Mutating an antibody Fv against an ANR family transcriptional regulator

The binder covers a mostly helical surface of an ANR family transcriptional regulator from Pasteurellaceae, where basic side chains, exposed hydrophobic residues and polar amides lie close together. The target sequence may represent just one domain of the protein.

Target: MDEKEQKHKEVAEKAAETERNGDYEKAARYWTKASLLTAKSAEFNWCNARSQFCQRMATRPFTGASK

Starting Fv: VH: QVQLPESGPRLVKPSETLSLTCSVSGESIISTDTLWTWIRQHPGKGLEWIGNIYDEEVINYSPSLKTRLTISIDTSKNQFYLRLNSATAADTAVYYCARNRLDQITPFTSAFLMDVWGQGTTVTVSS VL: DIVMTQSPLSLPVTPGEPASISCRSSQSLLHSNGYNYVDWYLQKPGQSPQLLIYLASNRASGVPDRFSGSGSGTYFTLKISRVEAEDVGVYYCMQNLQPNPTFGQGTKVEIK

Here is the predicted structure of the unmutated complex.
């Protein structure tokens, strides 16, 4: 496996784990980073869509702690 | 309003390093959703993508320039940079920086769009 | 790398008449999400490029509706329904499917 594609897999797994843990700000950055580590167009677009989703979740006020 | 002025020496001698700075104003260079991008245009010719940078770890280079090319970022100065080693006359061009921002078109579709460009700076490589 | 090939490379136009520019890609730009990842830029004389059309057919903010994009797979068209004097410049298509985007050669549109 290509070193860049191996890093893509690792970062994407980290993004998914971070998202499941509810840390959407960090997950968004990991998803964008993952998208930039693959030459596969489907993976590129999927990761960017997840990043945008996580960015919206990170700015939602439903946590109650944010003003 | 975001602006991306390019700066650097306008004349570079052959074999020396071509070095340019893009200064980002109107927003932070630290962004979840932006690739900071270099593009050039040779005299009388079309646009050529050079490379982009997301952060210190994620940098993409044009295959034709990769062996001579370094792109870097300084978040404290809100700037990103282009270094092209071993310059030749073939590197004479107008150099642009651009903001390549992730835009979500639908909940399942996104694209990086180059929506803001610098004014361009002409670099001439000659004796 | 995906090669983008434009036709024509030079397009003299008469104001008020339609204009059409084509772009072919060496590989399909159609993603499984149903979108074609091709964008169009205009570089007016003495200016930086500006985004006109993204994902084959979507107009960028502030772009007049006389500009339209169409096509799928490997063949794409930019049309100007009624050319105005301010539309002169060089038009570029670009594939945006891969992380390394590539531009077409450009089509110079000028008043004849």
């Amino acid at each position: 496996m290509d070193e860049k594609e191996q890093k893509h897999k690792e970062v994407a797994e980290k993004a998914a784990e971070t998202e499941r843990n509810g840390d959407y700000e960090k997950a968004a950055r990991y998803w964008t980073k993952a998208s930039l580590l693959t030459a596969k167009s489907a993976e590129f677009n999927w990761c960017n869509a997840r990043s945008q989703f996580c960015q919206r979740m990170a700015t939602r006020p439903f946590t109650g702690a944010s003003k | 309003q975001v602006q991306l002025p390019e700066s650097g020496p306008r004349l570079v001698k052959p074999s020396e390093t071509l070095s340019l700075t893009c200064s980002v104003s109107g927003e932070s260079i630290i962004s979840t959703d932006t690739l900071w991008t270099w593009i050039r245009q040779h005299p009388g010719k079309g646009l050529e993508w050079i490379g982009n940078i997301y952060d210190e770890e994620v940098i993409n280079y044009s295959p034709s320039l990769k062996t001579r090319l370094t792109i870097s970022i300084d978040t404290s100065k809100n700037q990103f940079y282009l270094r092209l080693n071993s310059a030749t006359a073939a590197d004479t061009a107008v150099y642009y920086c651009a903001r390549n921002r992730l835009d979500q078109i639908t909940p399942f579709t996104s694209a990086f769009l180059m929506d803001v460009w610098g004014q361009g700076t002409t670099v001439t490589v000659s004796s | 790398d995906i090669v983008m090939t434009q036709s024509p490379l030079s397009l003299p136009v008469t104001p008020g008449e339609p204009a059409s520019i084509s772009c072919r890609s060496s590989q399909s730009l159609l993603h499984s999400n149903g979108y074609n990842y091709v964008d169009w830029y205009l570089q007016k004389p003495g200016q930086s490029p500006q985004l006109l059309i993204y994902l084959a057919s979507n107009r960028a903010s502030g772009v007049p509706d006389r500009f339209s994009g169409s096509g799928s797979g490997t063949y794409f068209t930019l049309k100007i329904s009624r050319v105005e004097a301010e539309d002169v410049g060089v038009y570029y298509c670009m594939q945006n499917l891969q992380p390394n985007p590539t531009f077409g050669q450009g089509t110079k549109v000028e008043i004849k």

All structures and binding effects described here come from computational prediction, and none from experiment. Residues are numbered sequentially along each chain, without an antibody numbering scheme, and binder residues are marked VH or VL.

At the start, VH CDR-H1 and CDR-H2 lie against target R29, T32, K33 and L36. CDR-H3 reaches target F44, N48 and Q52, while VL CDR-L1 meets target S41 and N45. Each design is made from, and compared with, the best one so far, called the working design.

1. VH D to E at position 33, in CDR-H1, leaves predicted binding about the same. The aspartate only grazes target Q55, whereas the longer glutamate rests against it. That extra reach brings no evident benefit, and the starting Fv remains the working design.

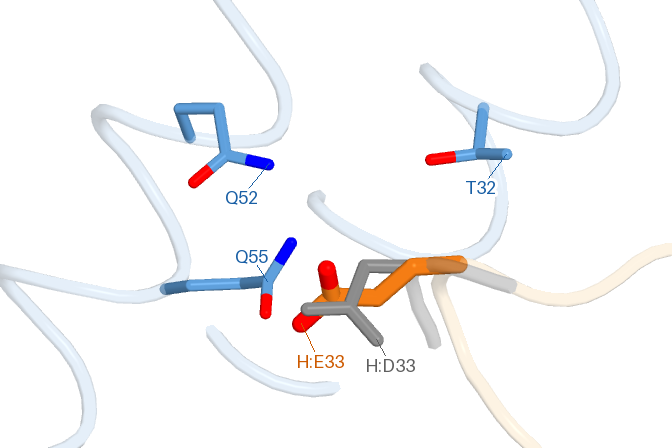
VH D to E at position 33 near target T32, Q52 and Q55, with the old side chain in gray, the new one in orange and target residues in blue. Throughout, dashed lines are the polar contacts of just the one model drawn; the text counts only contacts that most of the models share.

2. VH F to R at position 112, in CDR-H3, is predicted to boost binding. The phenylalanine lies against target L36 and F44, while the arginine just brushes F44. VH L102 also leaves target N48, and VL H31 and Y37 lose their hydrogen bonds to target N45. These losses do not explain the gain. This becomes the working design.

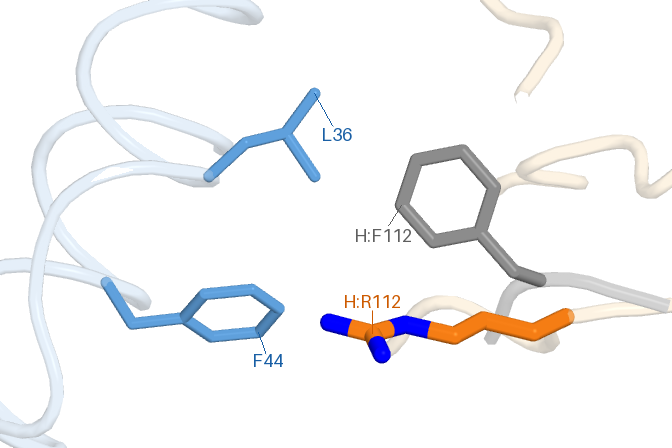
VH F to R at position 112 beside target L36 and F44, with the old binder laid onto the new pose.

3. With VH D to R at position 33, predicted binding is essentially unchanged. The aspartate has no stable partner in the working design, and the arginine only skims target Q55. Since even a charge reversal is tolerated, this position seems to contribute little in the current pose. The mutation is not kept.

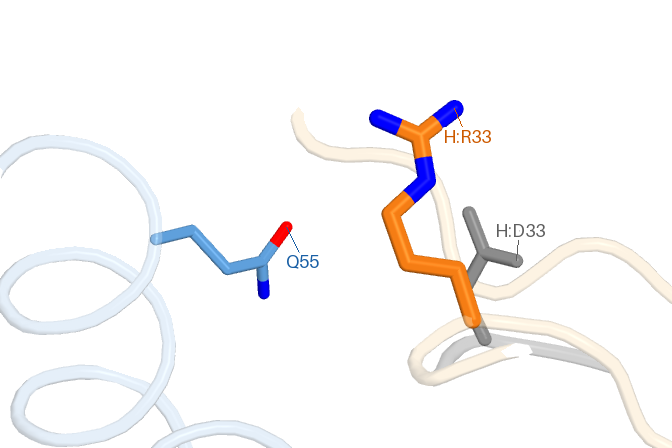
VH D to R at position 33, shown with target Q55.

4. VH D to W at position 55, in CDR-H2, is predicted to diminish binding. The aspartate sits against target K33 and forms a salt bridge with it. Tryptophan removes the charge and adds a bulky ring, either of which could be responsible. The variant cannot be placed reliably on the target, so its contacts are unknown and it is dropped.

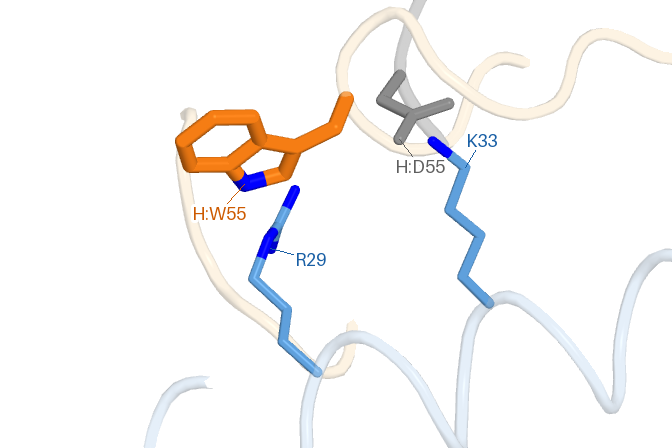
VH D to W at position 55 near target R29 and K33, with the variant laid onto the earlier design's pose.

5. Predicted binding is weaker when VH Y to K at position 54 is combined with VH T to V at position 106, and no dependable pose emerges. VH Y54, in CDR-H2, spreads across target R29, T32, K33 and L36, while VH T106, in CDR-H3, has no lasting contact. Replacing a ring with a positive charge beside two basic residues is the likelier cause, although the pair is not separated. Neither mutation is kept.

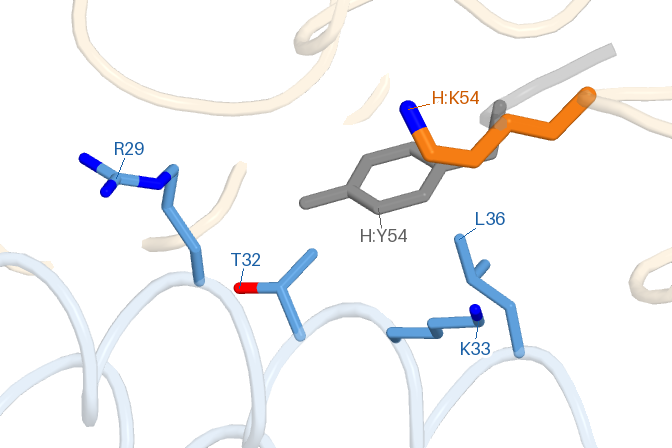
VH Y to K at position 54 among target R29, T32, K33 and L36.

6. This design combines VH T to I at position 32, VL N to D at position 33 and VL P to R at position 99, and predicted binding is stronger. VH I32 keeps the threonine's contacts with target A28 and Q55 and adds R29, whose aliphatic stem suits a nonpolar neighbor. Next door, VH D33 gains hydrogen bonds to target T32, Q52 and Q55.

Neither original VL residue has a steady contact. Now VL D33, in CDR-L1, lightly touches target S41 and N45, and VL R99, in CDR-L3, hydrogen-bonds to the backbone of target T38 despite sitting near the like charge of target K4. The credit cannot be divided, and all three mutations enter the working design.

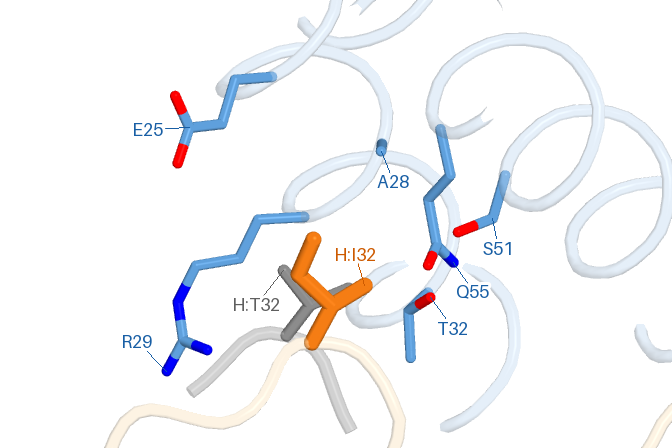
VH T to I at position 32, with target residues including A28, R29, T32 and Q55.

7. VH F to M at position 108, in CDR-H3, makes little difference to predicted binding. Both the ring and the flexible thioether chain make only glancing contact with target N45, which suggests a position on the rim of the interface. The phenylalanine stays.

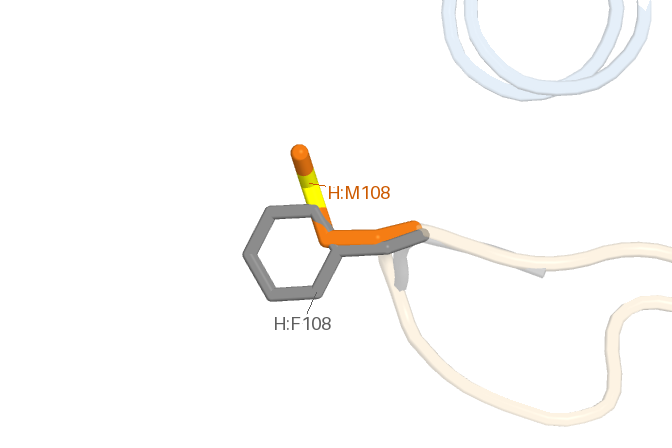
VH F to M at position 108, with no target residue close enough to be drawn.

8. VH Y to T at position 54 is predicted to diminish binding sharply. In the working design, the tyrosine hydrogen-bonds to target R29 and covers R29, T32, K33 and L36. The variant has no trustworthy pose. Threonine retains a hydroxyl but is much shorter, so the ring's reach and broad surface are probably what is missed. Because this mutation stands alone, it shows the importance of the tyrosine, which is retained.

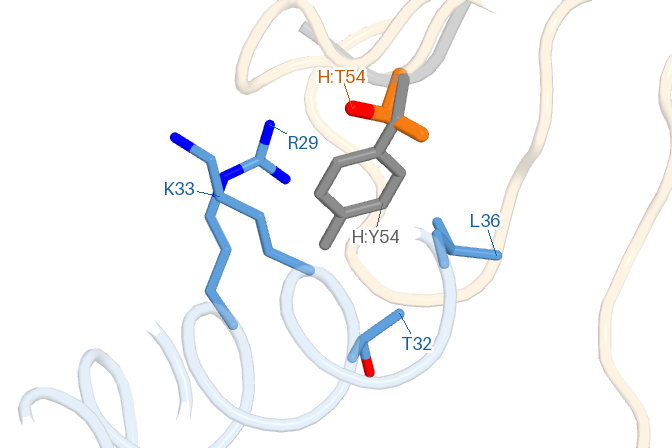
VH Y to T at position 54 near target R29, T32, K33 and L36, with the variant laid onto the earlier design's pose.

9. VH L to F at position 102, VL H to Y at position 31 and VL R to G at position 99 together make predicted binding much weaker. VH L102, in CDR-H3, by now nestles against target L36 and F44, and phenylalanine extends this to target T32. VL Y31 touches target S41 and A42 but lacks the histidine's hydrogen bond to S41. VL G99 gives up the arginine's bond to the target T38 backbone and scarcely reaches target A39.

New hydrogen bonds form to target S41 and N45, while those from VH S31 and Y54 to target R29 and from VH D33 to target T32 disappear. The larger rings may shift the Fv, or the arginine may be missed. All three mutations are discarded.

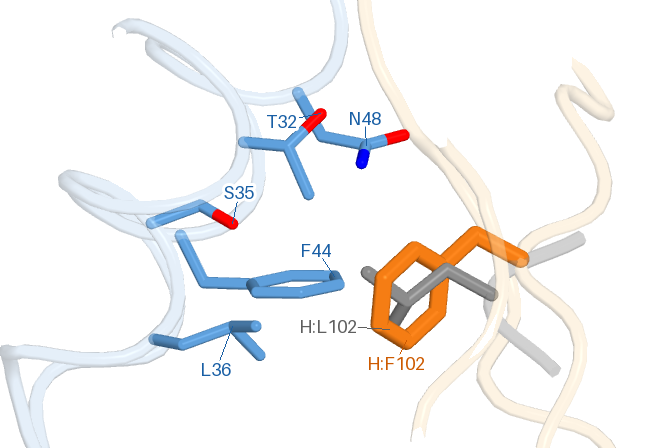
VH L to F at position 102, with target residues including T32, L36 and F44.

10. Predicted binding is far weaker with VH S to D at position 31 plus VH E to G at position 57, and the pose becomes uncertain. VH S31, in CDR-H1, bonds to target R29 through its backbone, which aspartate could in principle still do. VH E57, in CDR-H2, forms a salt bridge with target K33, which glycine cannot. Losing that charge and loosening the loop is a plausible cause, but the new aspartate may also contribute. The working design stands.

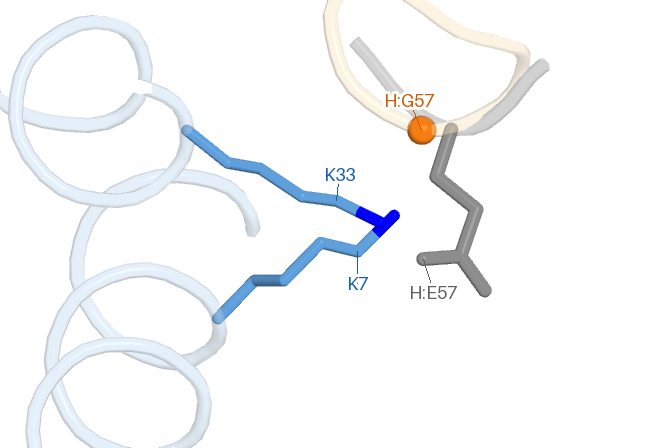
VH E to G at position 57 near target K7 and K33, with the variant laid onto the earlier design's pose.

11. VH T to V at position 109, in CDR-H3, has no appreciable effect on predicted binding. The mutation exchanges a hydroxyl for a methyl group, and either residue only brushes target N45. The hydroxyl appears to do little here, and the mutation is not carried forward.

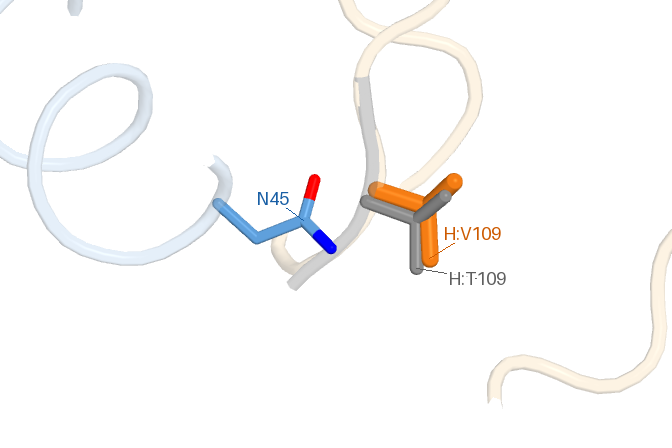
VH T to V at position 109 beside target N45.

12. Pairing VH D to S at position 33 with VH D to S at position 55 leaves predicted binding roughly level. VH S33 still hydrogen-bonds to target Q52 and Q55, though no longer to T32. VH S55 loses the salt bridge with target K33, and VH Y54 leaves target R29, whose backbone partner switches from VH S31 to I30.

Meanwhile, VL D33 gains a hydrogen bond to target S41, and VL R99 a salt bridge with target E5. These may offset the losses, so the VH D55 bridge is dispensable in at least this setting. Neither serine is adopted.

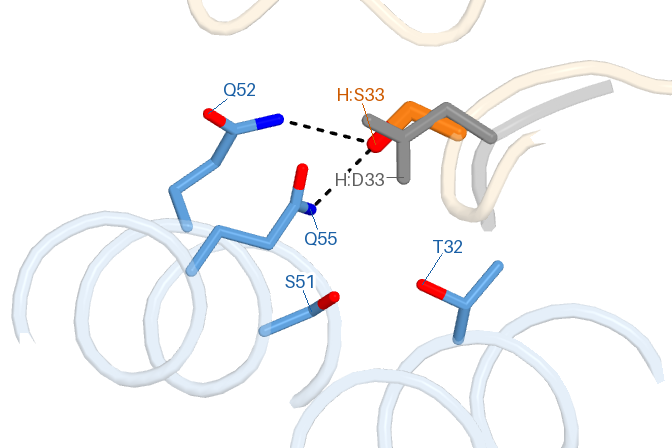
VH D to S at position 33, with target T32, S51, Q52 and Q55.

13. VH D to N at position 55 gives weaker predicted binding. Asparagine is nearly the same size but neutral, and it trades the salt bridge with target K33 for a faint contact with target R29. VH S31 loses its bond to R29, and VH D33 its bonds to target T32 and Q52. New salt bridges join VH E57 to target R29 and VL R99 to target E5.

Charge at VH position 55 probably helps, but given the serine result, the disturbance of CDR-H1 may matter too. The aspartate stays.

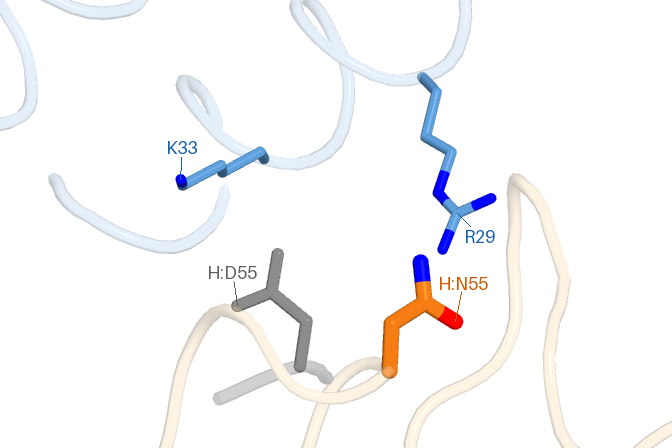
VH D to N at position 55 beside target R29 and K33.

14. VH L to D at position 35, together with VH Y to N at position 54, is predicted to diminish binding greatly. VH L35, in CDR-H1, and VH Y54 both lean on target L36. The variant cannot be positioned with confidence, but a carboxylate and a short amide are poor covers for a leucine. The tyrosine's loss could suffice, as in design 8, so the cost at position 35 is unresolved. Both mutations are rejected.

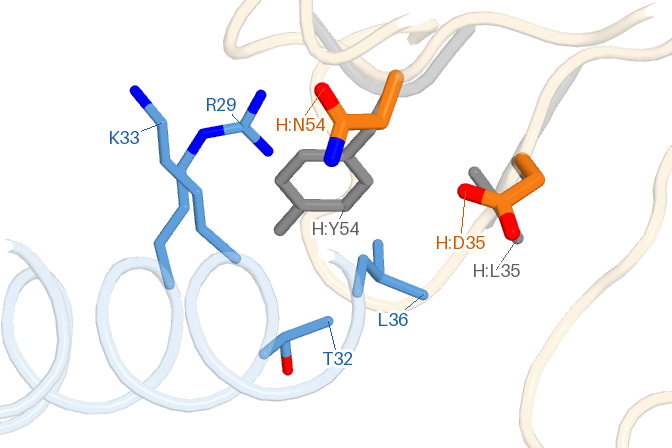
VH Y to N at position 54 and VH L to D at position 35 near target R29, T32, K33 and L36, with the variant laid onto the earlier design's pose.

15. With VH I to L at position 32, predicted binding is weaker. Both isomers contact target A28, R29 and Q55, but with leucine the neighboring VH D33 loses its hydrogen bonds to target T32, Q52 and Q55. Isoleucine branches closer to the backbone, which may hold CDR-H1 in a shape that presents the aspartate well. It remains in the working design.

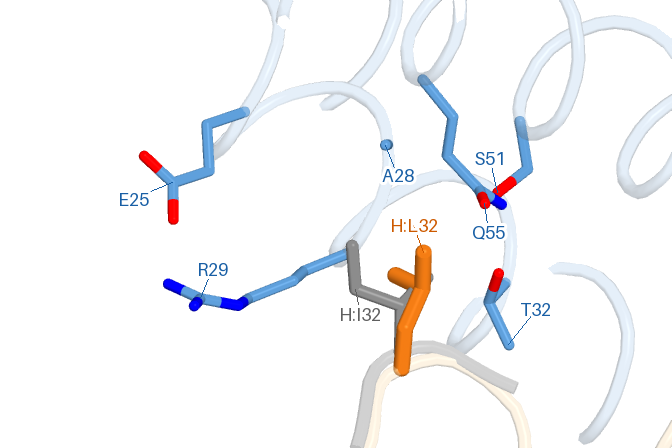
VH I to L at position 32, with target residues including A28, R29, T32 and Q55.

16. VH D to E at position 33, VH L to S at position 102 and VH F to L at position 108 are jointly predicted to diminish binding. VH E33 only skims target T32, Q52 and Q55, where aspartate makes hydrogen bonds. VH S102 leaves target L36 and F44 for a slight touch on Q52, and VH L108 stays marginal at target N45. VH S110 also loses target F44, though VH Y54 gains a bond to the target R29 backbone.

Uncovering the hydrophobic patch may be costly. So may the glutamate, which was harmless in design 1, before the aspartate had these partners. None of the mutations is kept.

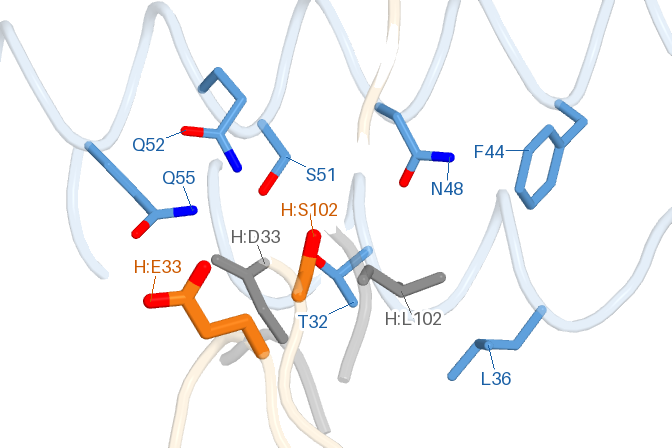
VH D to E at position 33 and VH L to S at position 102, with target residues including T32, L36, F44, Q52 and Q55.

17. Predicted binding is stronger with VH T to L at position 34 and VL H to G at position 31. Neither residue at VH position 34, in CDR-H1, holds a contact with the target. VL G31 gives up the histidine's hydrogen bond and close fit to target S41, but its neighbors engage: the VL S32 backbone bonds to S41, VL Y37 settles against it, and VL D33 bonds to target N45.

VH S31 loses its bond to target R29, VH D33 its bond to target T32, and VH E57 its close packing with target K33. Glycine may let CDR-L1 approach more closely, though an indirect effect of the leucine is also possible. Both mutations join the working design.

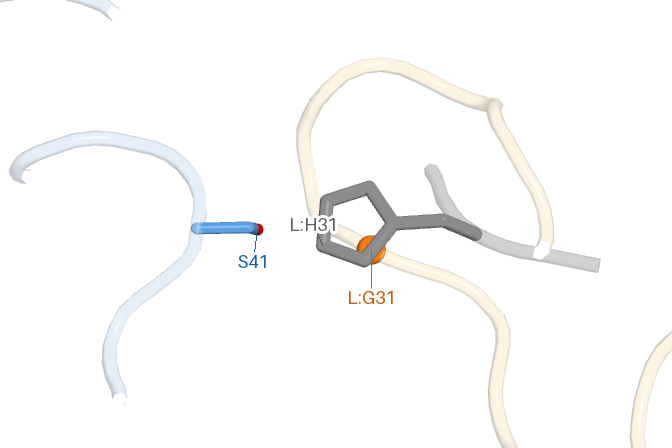
VL H to G at position 31 beside target S41.

18. VH I to F at position 32 with VH S to N at position 110 yields weaker predicted binding. VH F32 keeps target R29 and Q55 and gains a backbone bond to target T32, but loses target A28, while VH D33 loses its bonds to target Q52 and Q55. In CDR-H3, VH N110 retains target F44 but lacks the serine's contact with N48 and backbone bond to N45.

VH I59 also loses its backbone bond to target K4. New contacts from VH E57 to target K7 and K33, and from VH F108 to target N48, apparently do not compensate. Either larger side chain may be a poor fit, and neither is kept.

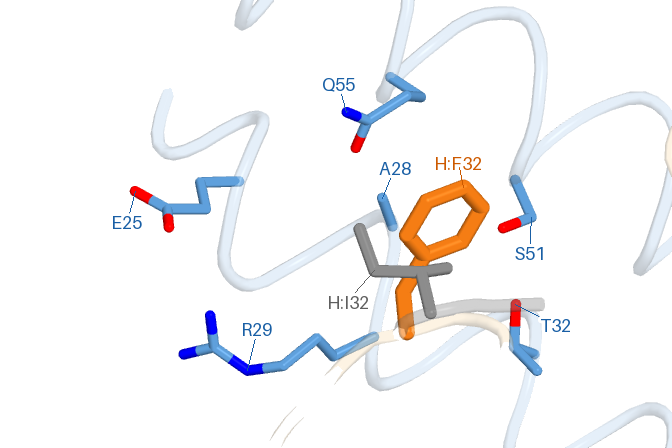
VH I to F at position 32, with target residues including A28, R29, T32 and Q55.

The best overall is design 17, with a confidently modelled interface and much stronger predicted binding than the starting Fv. It carries VH I32, L34 and R112, and VL G31, D33 and R99.

Final Fv: VH: QVQLPESGPRLVKPSETLSLTCSVSGESIISIDLLWTWIRQHPGKGLEWIGNIYDEEVINYSPSLKTRLTISIDTSKNQFYLRLNSATAADTAVYYCARNRLDQITPFTSARLMDVWGQGTTVTVSS VL: DIVMTQSPLSLPVTPGEPASISCRSSQSLLGSDGYNYVDWYLQKPGQSPQLLIYLASNRASGVPDRFSGSGSGTYFTLKISRVEAEDVGVYYCMQNLQRNPTFGQGTKVEIK

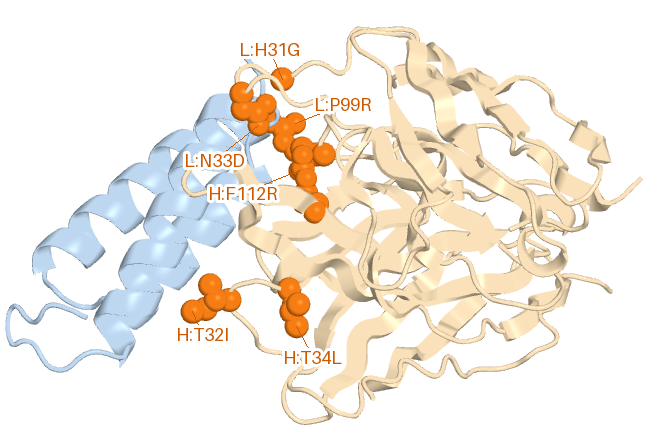
The whole final complex, with the target in pale blue, the binder in pale orange and side chains that differ from the start as orange spheres.

The predictions favor a binder that covers target L36 and its surroundings with well-fitted nonpolar surface. The clearest requirement is VH Y54, whose ring spans target T32, K33 and L36. VH L35 and L102 complete the cover over target L36 and F44, although their mutations are only tested in combination. Arginine is preferred to phenylalanine at VH position 112, for reasons the contacts leave open.

Around this center, the predictions favor acidic VH D55 and E57 facing target K33, and isoleucine at VH position 32 against target A28, R29 and Q55. A short hydrogen-bonding residue suits VH position 33, beside target Q52 and Q55, and the small VH S110 fits against target F44, N45 and N48. On the VL side, the best design has glycine at position 31, polar S32, D33 and Y37 meeting target S41 and N45, and R99 forming salt bridges with target D2 and E5.

The predictions argue against replacing the ring at VH position 54, against tryptophan or asparagine at VH position 55, and against leucine at VH position 32. Combinations that remove VH E57, shrink or enlarge VH L102, or enlarge VH I32 and S110 also fare poorly. Conservative mutations at VH positions 108 and 109 offer no predicted gain.